Target, a DUF899 domain-containing protein from Mycobacteriaceae (possibly one domain of it): MWIDAIDAGCPSCTAAADLTFTEGDRKLLHGKGVTFACVSRAPYESIARYRDQHGWTFPWYSSRDGDFTYDFHVTLDPARAPIEYNYKSLDELHADGWTDDDLRGDWPGASVFLRHGDEVFHTYSAYARGLDHSAVGYPFLDLTPYGRQEPWEDSPAGWPQGGPVVGRPVGDCCEG

Starting design, a 68-residue minibinder: GPDRTITLTDGDKTLTITPNADGRTLTITIDGNPNPPRVFILINMPIFDEDDPLYDSERQAERYRRFF

Backbone model:
């Protein structure tokens, strides 16, 4: 069974949302004067469907009719602008083994804005592995003998292994 | 040239970002309120859109295997 294309298309994004945007985390952030929202280039209808499927309630904006994801370097499209991502030029990305076609599309990223008095600044953006610390469970996995149990790592027979899209627990699994 | 406003929508709600003429600061309005939180984080989450020629679920899965 294929759960749906959104889960298959962005497994780390789904895991990040499940593990990072909990009620407790939002309370902590709000108590410190920090808030967040998600952004996606998809139309709002697609976002609402995806959010409903996963039971998420945090704010999530569509940038479909605007340039946010292009301007903040999380949509890579050579037809629109030379590709750069995670502070690397296209030449550097090619040297790392990425083709233009590999790079074309949407990428995860986080941009931070600070209001100081009446002025607002864009202060920072993080991309790719600069976002690793956002998955709250990863520090606990790092304490265990087999770590994050990623697909390229070895785990004992019968041990779960995979990316952050390790399936939701099957609460009413019929195998019993 | 004139400043360009970025508009984000969440149903009937909007978030706007306008670069100011000073080239250093922004004006951010959330649902009409010109006083955003002291620190505000916008997190880009790539998601599937069947009608988007730029999106490809296989490439997104491959990005996960290679980057995350």

The binder's fourth strand, around Val39 to Asn44, pairs through its backbone with two stretches of the target, Gly33 to Val39 and Gly109 to Arg115. Its first strand lies by target Tyr61 and Phe68, and its closing helix by target Trp98, Asp102 and Trp107. Every structure and binding outcome here comes from computation, and nothing was measured. Each round makes replacements in the template, the best binder so far, beginning with the starting design.

Q: Suppose the binder has phenylalanine in place of both Leu8 and Leu15, and methionine in place of Arg38. Is it a poorer binder?

A: Yes, it is predicted to be far poorer, and the template stays. Leu8 nestles among target Val39, Tyr61, Ser63 and Phe68, Leu15 rests on Tyr61, and Arg38 pairs its backbone with target Arg115. The variant has no reliable placement, so crowding by the new rings is only a possibility.

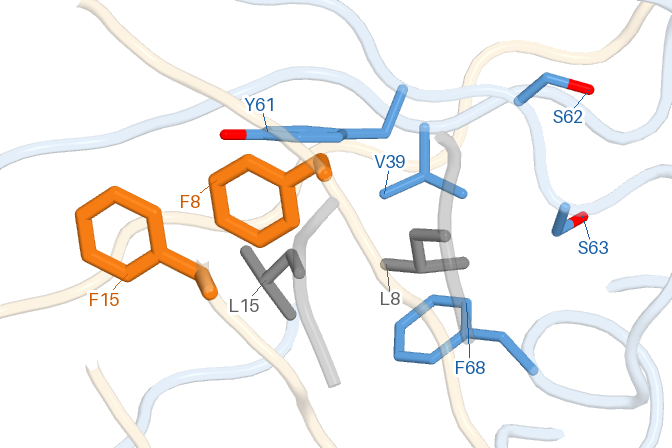
Phenylalanines in place of Leu8 and Leu15, overlaid on the earlier pose near target Val39, Tyr61 and Phe68, with old side chains gray, new ones orange and target residues blue. Dashes in these pictures mark polar contacts in a single prediction; only those that persist from model to model count as bonds in the text.

Q: Is binding damaged by leucine in place of Ile6 and histidine in place of Phe40?

A: It is; predicted binding suffers greatly, and neither is kept. Leu6 still meets target Phe68 but trades Asp71 for Asp67. His40 hydrogen-bonds to target Thr35 and touches Phe113, giving up the old contact with Phe36. Neighbouring binder residues also lose nonpolar contacts, but neither replacement can be singled out.

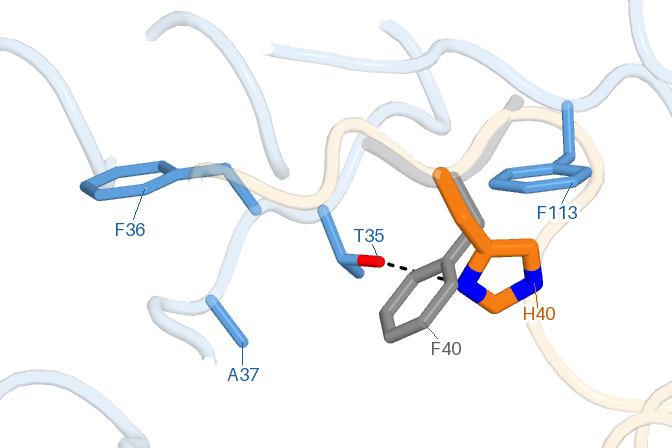
Histidine in place of Phe40, with target Thr35, Phe36 and Phe113.

Q: Do lysine in place of Val39, phenylalanine in place of Ile41 and tyrosine in place of Asn44 make the binder stickier?

A: No, it is predicted to be less sticky, so the template stands. Lys39 preserves the valine's contacts, and Phe41 trades target Val34 for Ala110. Tyr44 reaches target Phe68, Phe72 and Ser111 but loses the asparagine's hydrogen bond to the Trp107 backbone. Larger side chains may fit this enclosed strand poorly, even when they touch more.

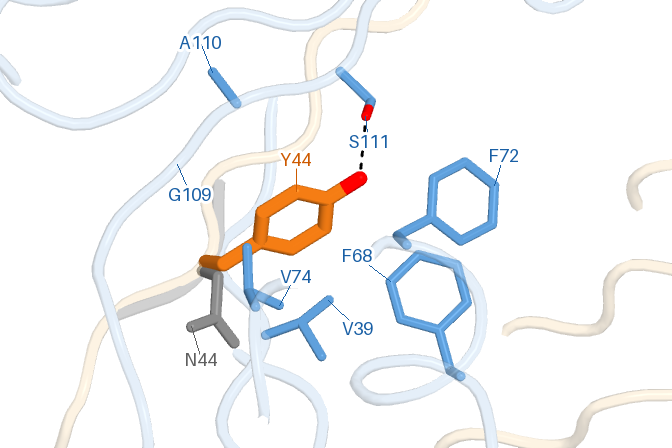
Tyrosine in place of Asn44, with target Phe68, Phe72, Val74 and Ser111.

Q: With methionine in place of Leu42, phenylalanine in place of Leu54 and glutamine in place of Arg65, is this a poorer binder?

A: No, it is predicted to be about as good, and the template is unchanged. Met42 retains target Val39, Phe68 and Phe113, dropping Ala37. Phe54 meets the same target residues as the leucine, and position 65 has no lasting contact either way. Similar contacts plausibly explain the similar result.

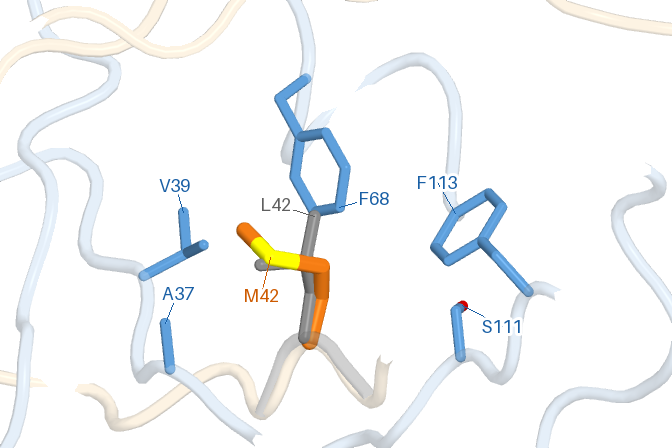
Methionine in place of Leu42, with target Ala37, Val39, Phe68 and Phe113.

Q: Do aspartate in place of Arg38, isoleucine in place of Val39 and tyrosine in place of Ala61 harm binding?

A: They do; modelled binding suffers, and all are dropped. Asp38 adds a salt bridge to target Arg115, Ile39 keeps the valine's contacts, and Tyr61 newly reaches target Trp2, Ile3 and Pro11. These gains do not explain the decline, though binder Phe40, Pro46 and Ile47 all give up some packing.

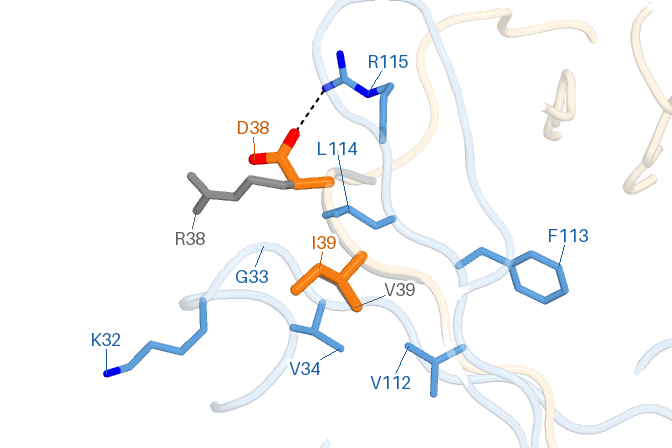
Isoleucine in place of Val39 and aspartate in place of Arg38, with target Gly33, Val34 and Arg115.

Q: Is the binder stickier with lysine in place of Arg4, glutamine in place of Asp10 and arginine in place of Ala61?

A: Yes, it is predicted to be stickier, and this becomes the template. Gln10 exchanges a salt bridge with target Arg51 for a hydrogen bond, also bonding to the Trp60 backbone and touching Tyr44. Its longer amide, both donor and acceptor, may suit this partly aromatic spot. Positions 4 and 61 make no lasting contact, but they change too, so glutamine's share is uncertain.

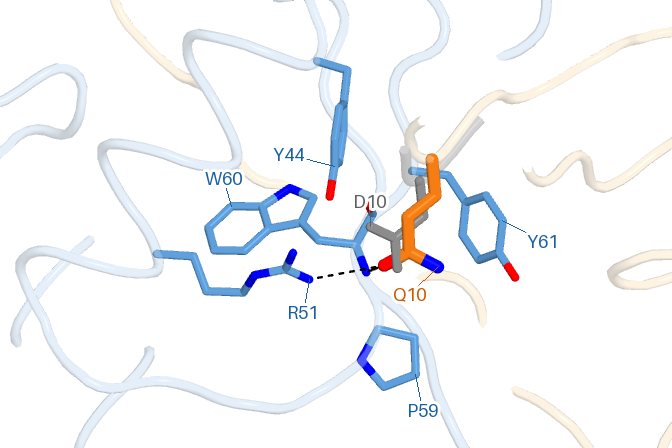
Glutamine in place of Asp10, with target Tyr44, Arg51, Trp60 and Tyr61.

Q: Suppose arginine stands in place of Leu15, threonine in place of Phe40 and phenylalanine in place of Leu54. Is the binder poorer?

A: Yes, far poorer in the prediction, with no dependable pose, and the template remains. In the template, Leu15 touches target Tyr61, and Phe40 touches Thr35 and Phe113. Phe54 was tolerated earlier, so suspicion falls more on the loss of those two nonpolar side chains.

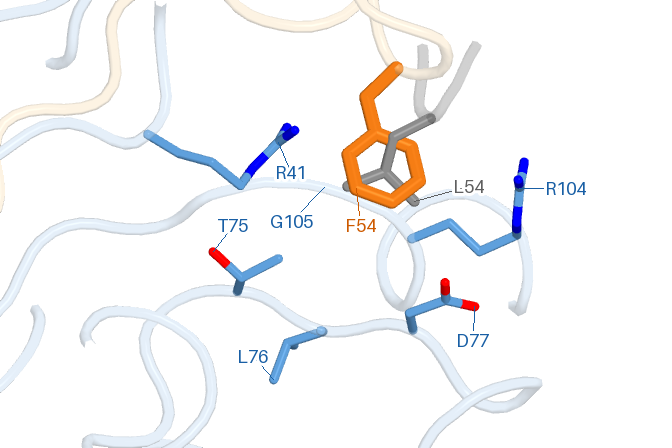
Phenylalanine in place of Leu54, with target Arg41, Asp77, Arg104 and Gly105.

Q: Does binding suffer with glutamate in place of Phe40 and asparagine in place of Asp56?

A: It does, severely, according to the prediction, and both are discarded. No trustworthy pose emerges. Glutamate puts a charge where a ring lay against target Phe113, and neutral asparagine cannot keep Asp56's salt bridge to target Arg104. Either could contribute.

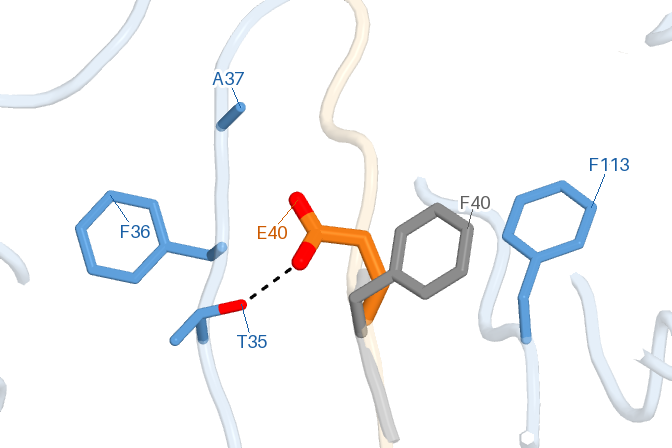
Glutamate in place of Phe40, with target Thr35, Phe36 and Phe113.

Q: Do glutamate in place of Leu8, proline in place of Gly11 and methionine in place of Arg59 make a stickier binder?

A: No, it is predicted to be about equally sticky, so the template holds. Glu8 abandons the leucine's hydrophobic site, while Pro11 still grazes target Tyr44 and Met59 still touches Asp101. Binder Lys13 and Leu15 take over from Thr9 in backbone pairing with target Ser62, suggesting a rearrangement that makes up for the loss.

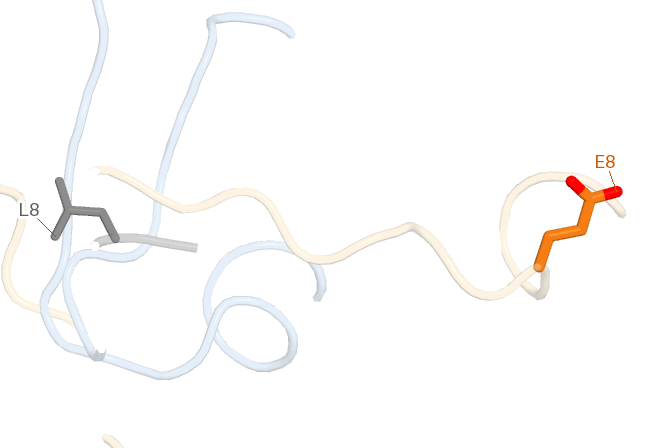
Glutamate in place of Leu8, with the old binder overlaid on the new pose and no target residue near enough to show.

Q: Given tyrosine in place of Leu26, alanine in place of Arg63 and histidine in place of Phe67, does the binder become poorer?

A: No, it is predicted to be better, and all three enter the template. Tyr26 keeps the leucine's hold on target Phe113, Val120 and His122, and Ala63 touches Asp102 as well as Trp107. Whereas the template's Phe67 only brushes target Ser12, His67 sits against Trp98 and Trp107 and hydrogen-bonds to Asp102. A polar ring seems apt for that aromatic and acidic patch, though the credit cannot be divided.

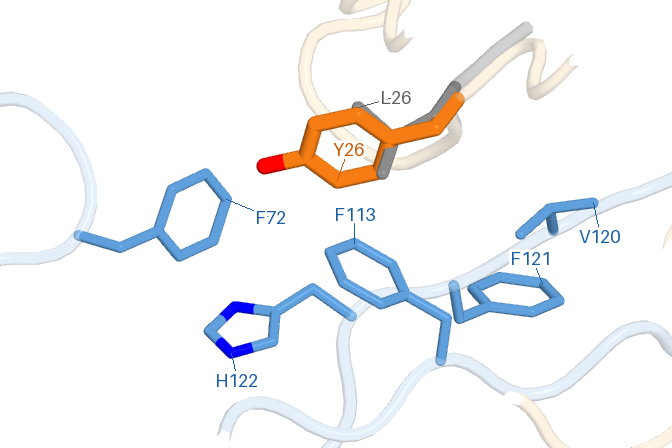
Tyrosine in place of Leu26, with target Phe113, Val120 and His122.

Q: Is binding impaired by phenylalanine in place of Leu8 and valine in place of Ile28?

A: It is; computed binding falls sharply, and neither is kept. Phe8 merely skims target Tyr61, Ser62 and Ser63, losing Val39 and Phe68, and binder Gln10 loses its bond to target Arg51. The shorter Val28 retains target Val120 but not Phe113. The ring may be unseating the first strand.

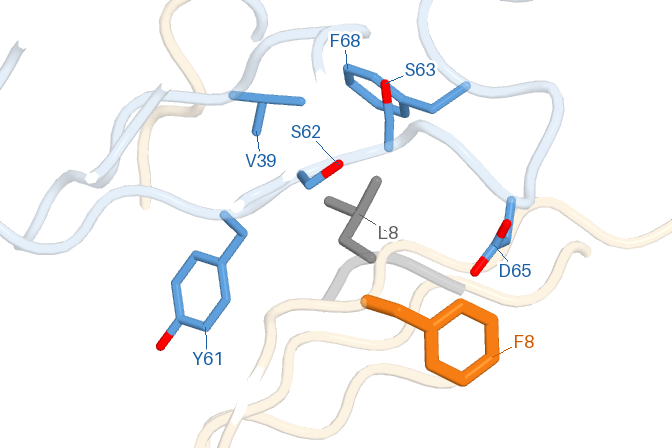
Phenylalanine in place of Leu8, with target Val39, Tyr61, Ser63 and Phe68.

Q: Does the binder get stickier with glutamate in place of Phe40 and isoleucine in place of both Met45 and Ala63?

A: No, it is expected to be less sticky, and the template stays. Glu40 hydrogen-bonds to target Thr35 but loses Ala37. Ile45 misses target Ala17 and Trp56, which the longer methionine reaches, while Ile63 keeps the alanine's contacts. Thinner packing at positions 40 and 45 is a plausible cause.

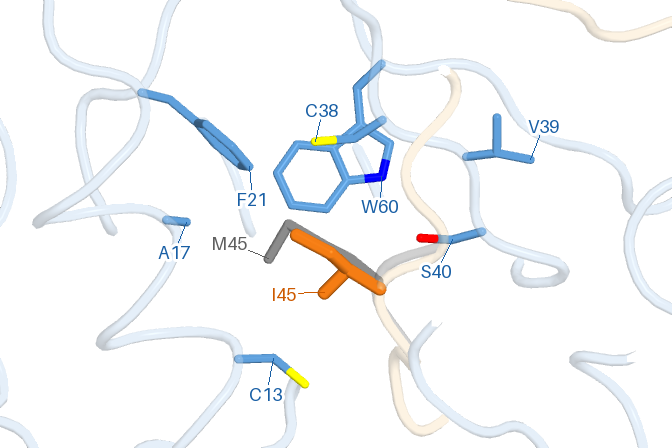
Isoleucine in place of Met45, with target Cys13, Ala17, Cys38 and Trp60.

Q: Suppose tryptophan is in place of Leu8, phenylalanine in place of Leu15 and valine in place of the binder's Phe68. Is it a poorer binder?

A: Yes, much poorer by prediction, so none carries forward. Trp8 retains the leucine's partners and Phe15 stays on target Tyr61, but binder Gln10 loses its hydrogen bonds to target Arg51 and Trp60. Val68 leaves the area of target Ser12 and Pro108 for Tyr85, Trp98 and Trp107. Both ends of the binder appear disturbed.

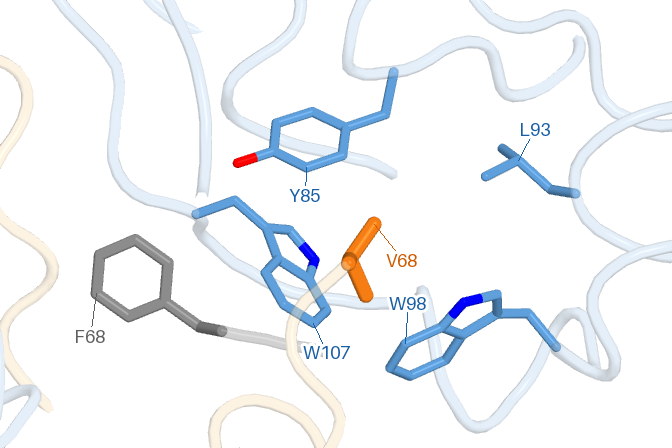
Valine in place of Phe68, with the old binder overlaid on the new pose, near target Tyr85, Trp98 and Trp107.

Q: Do serine in place of Pro37 and glutamine in place of the binder's Phe68 damage binding?

A: They don't; predicted binding improves, and both join the template. Ser37 adds a hydrogen bond to target Thr35, which proline only touches. Gln68 gives up the ring's broader contacts but bonds to both the side chain and backbone of target Ser12. Polar groups meeting hydroxyl partners may account for the gain, through either replacement or both.

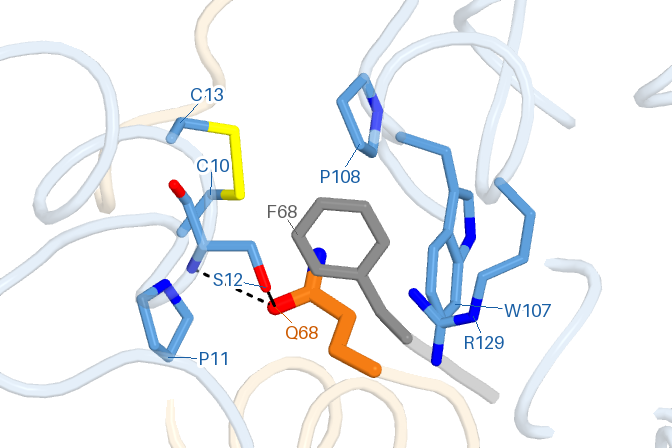
Glutamine in place of Phe68, with target Cys10, Ser12 and Pro108.

Q: Is stickiness raised by arginine in place of Pro19, histidine in place of Phe40 and tyrosine in place of Leu42?

A: No, predicted stickiness is about the same, and the template is retained. Position 19 stays clear of the target. His40 trades target Phe36 and Ala37 for Phe113, and Tyr42 trades target Val39 for Phe113. Histidine is thus tolerable in this company, so it may not alone explain the second round's result.

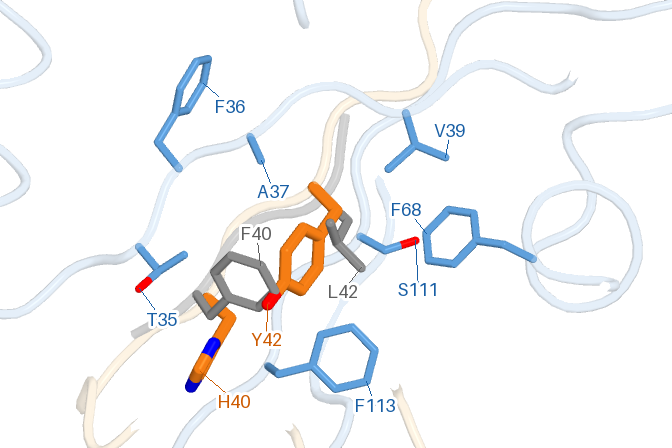
Tyrosine in place of Leu42 and histidine in place of Phe40, with target Thr35, Ala37, Phe68 and Phe113.

Q: With aspartate in place of Thr7, tryptophan in place of Ile30 and leucine in place of Val39, is the binder poorer?

A: Yes, it is modelled as far poorer, and all are set aside. Asp7, like the threonine, hardly meets the target. Trp30 gains target Thr35 and a hydrogen bond to Tyr61, and Leu39 adds target Leu114. Binder Phe40, however, slips off target Phe36 and Ala37, perhaps displaced by the added bulk.

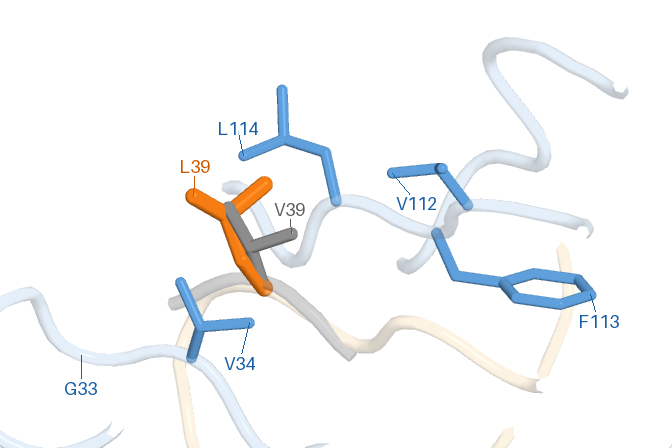
Leucine in place of Val39, with target Val34, Val112 and Leu114.

Q: Is binding hurt by asparagine in place of Phe40, tyrosine in place of Leu42 and phenylalanine in place of Gln68?

A: It is; predicted binding suffers, and the template stands. Asn40 keeps its backbone pairing but none of the ring's packing, while Tyr42 adds target Phe113. The restored binder Phe68 forfeits the hydrogen bonds to target Ser12. Since Tyr42 was tolerated before, positions 40 and 68 are the likelier causes.

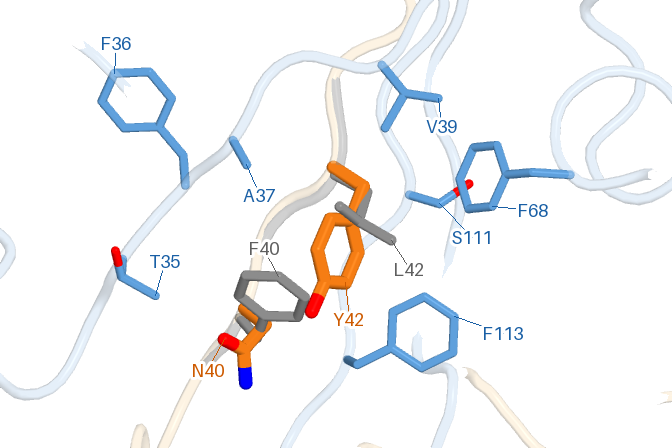
Tyrosine in place of Leu42 and asparagine in place of Phe40, with target Thr35, Phe36, Ala37 and Phe113.

Q: Do tyrosine in place of Lys13, glutamate in place of Pro34 and isoleucine in place of Arg59 make the binder stickier?

A: No, it is predicted to be far less sticky, and none is adopted. Position 13 still grazes target Tyr61, position 34 has no lasting contact, and position 59 still touches target Asp101. These contacts leave the drop unexplained, although binder Phe40 loses target Phe36 and Ala37.

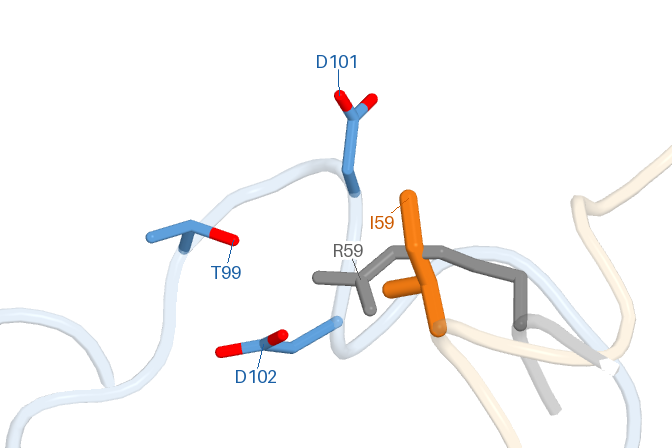
Isoleucine in place of Arg59, with target Thr99, Asp101 and Asp102.

The best design overall comes from round fourteen: GPDKTITLTQGDKTLTITPNADGRTYTITIDGNPNPSRVFILINMPIFDEDDPLYDSERQREAYRRHQ

It carries Lys4, Gln10, Tyr26, Ser37, Arg61, Ala63, His67 and Gln68. It is predicted to bind far better than the starting design, with a confidently modelled interface.

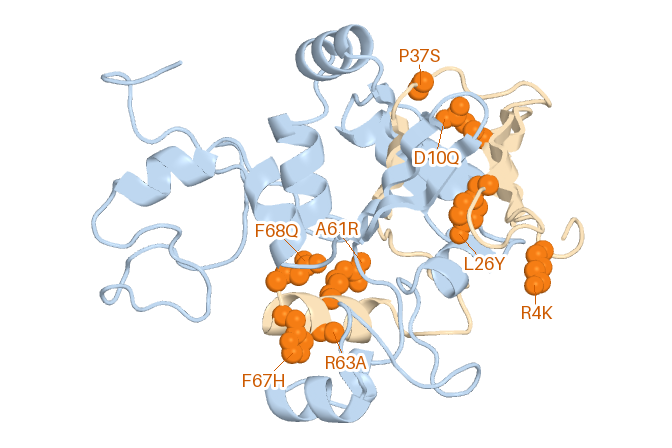
The whole final complex, target pale blue and binder pale orange, with side chains that differ from the start as orange spheres.

For this target, the predictions favor a binder strand paired along both edges, with compact nonpolar Val39, Ile41 and Ile43, a ring at position 40, and Asn44 bonding to the target's Trp107 backbone. Binder position 42 tolerates leucine, methionine or tyrosine. Binder Met45 reaches target Ala17 and Trp56, Leu8 fits between target Tyr61 and Phe68, and Tyr26 and Ile28 cover target Phe113 and Val120.

Around that core, the predictions favor neutral hydrogen-bonding side chains: binder Gln10 by target Trp60, Ser37 by Thr35, His67 by Asp102 and Gln68 by Ser12. They disfavor designs with aromatic bulk at binder position 8, anything tried that is larger than valine at 39, or a side chain without a ring at 40. Because replacements always came in groups, each of these preferences remains an inference.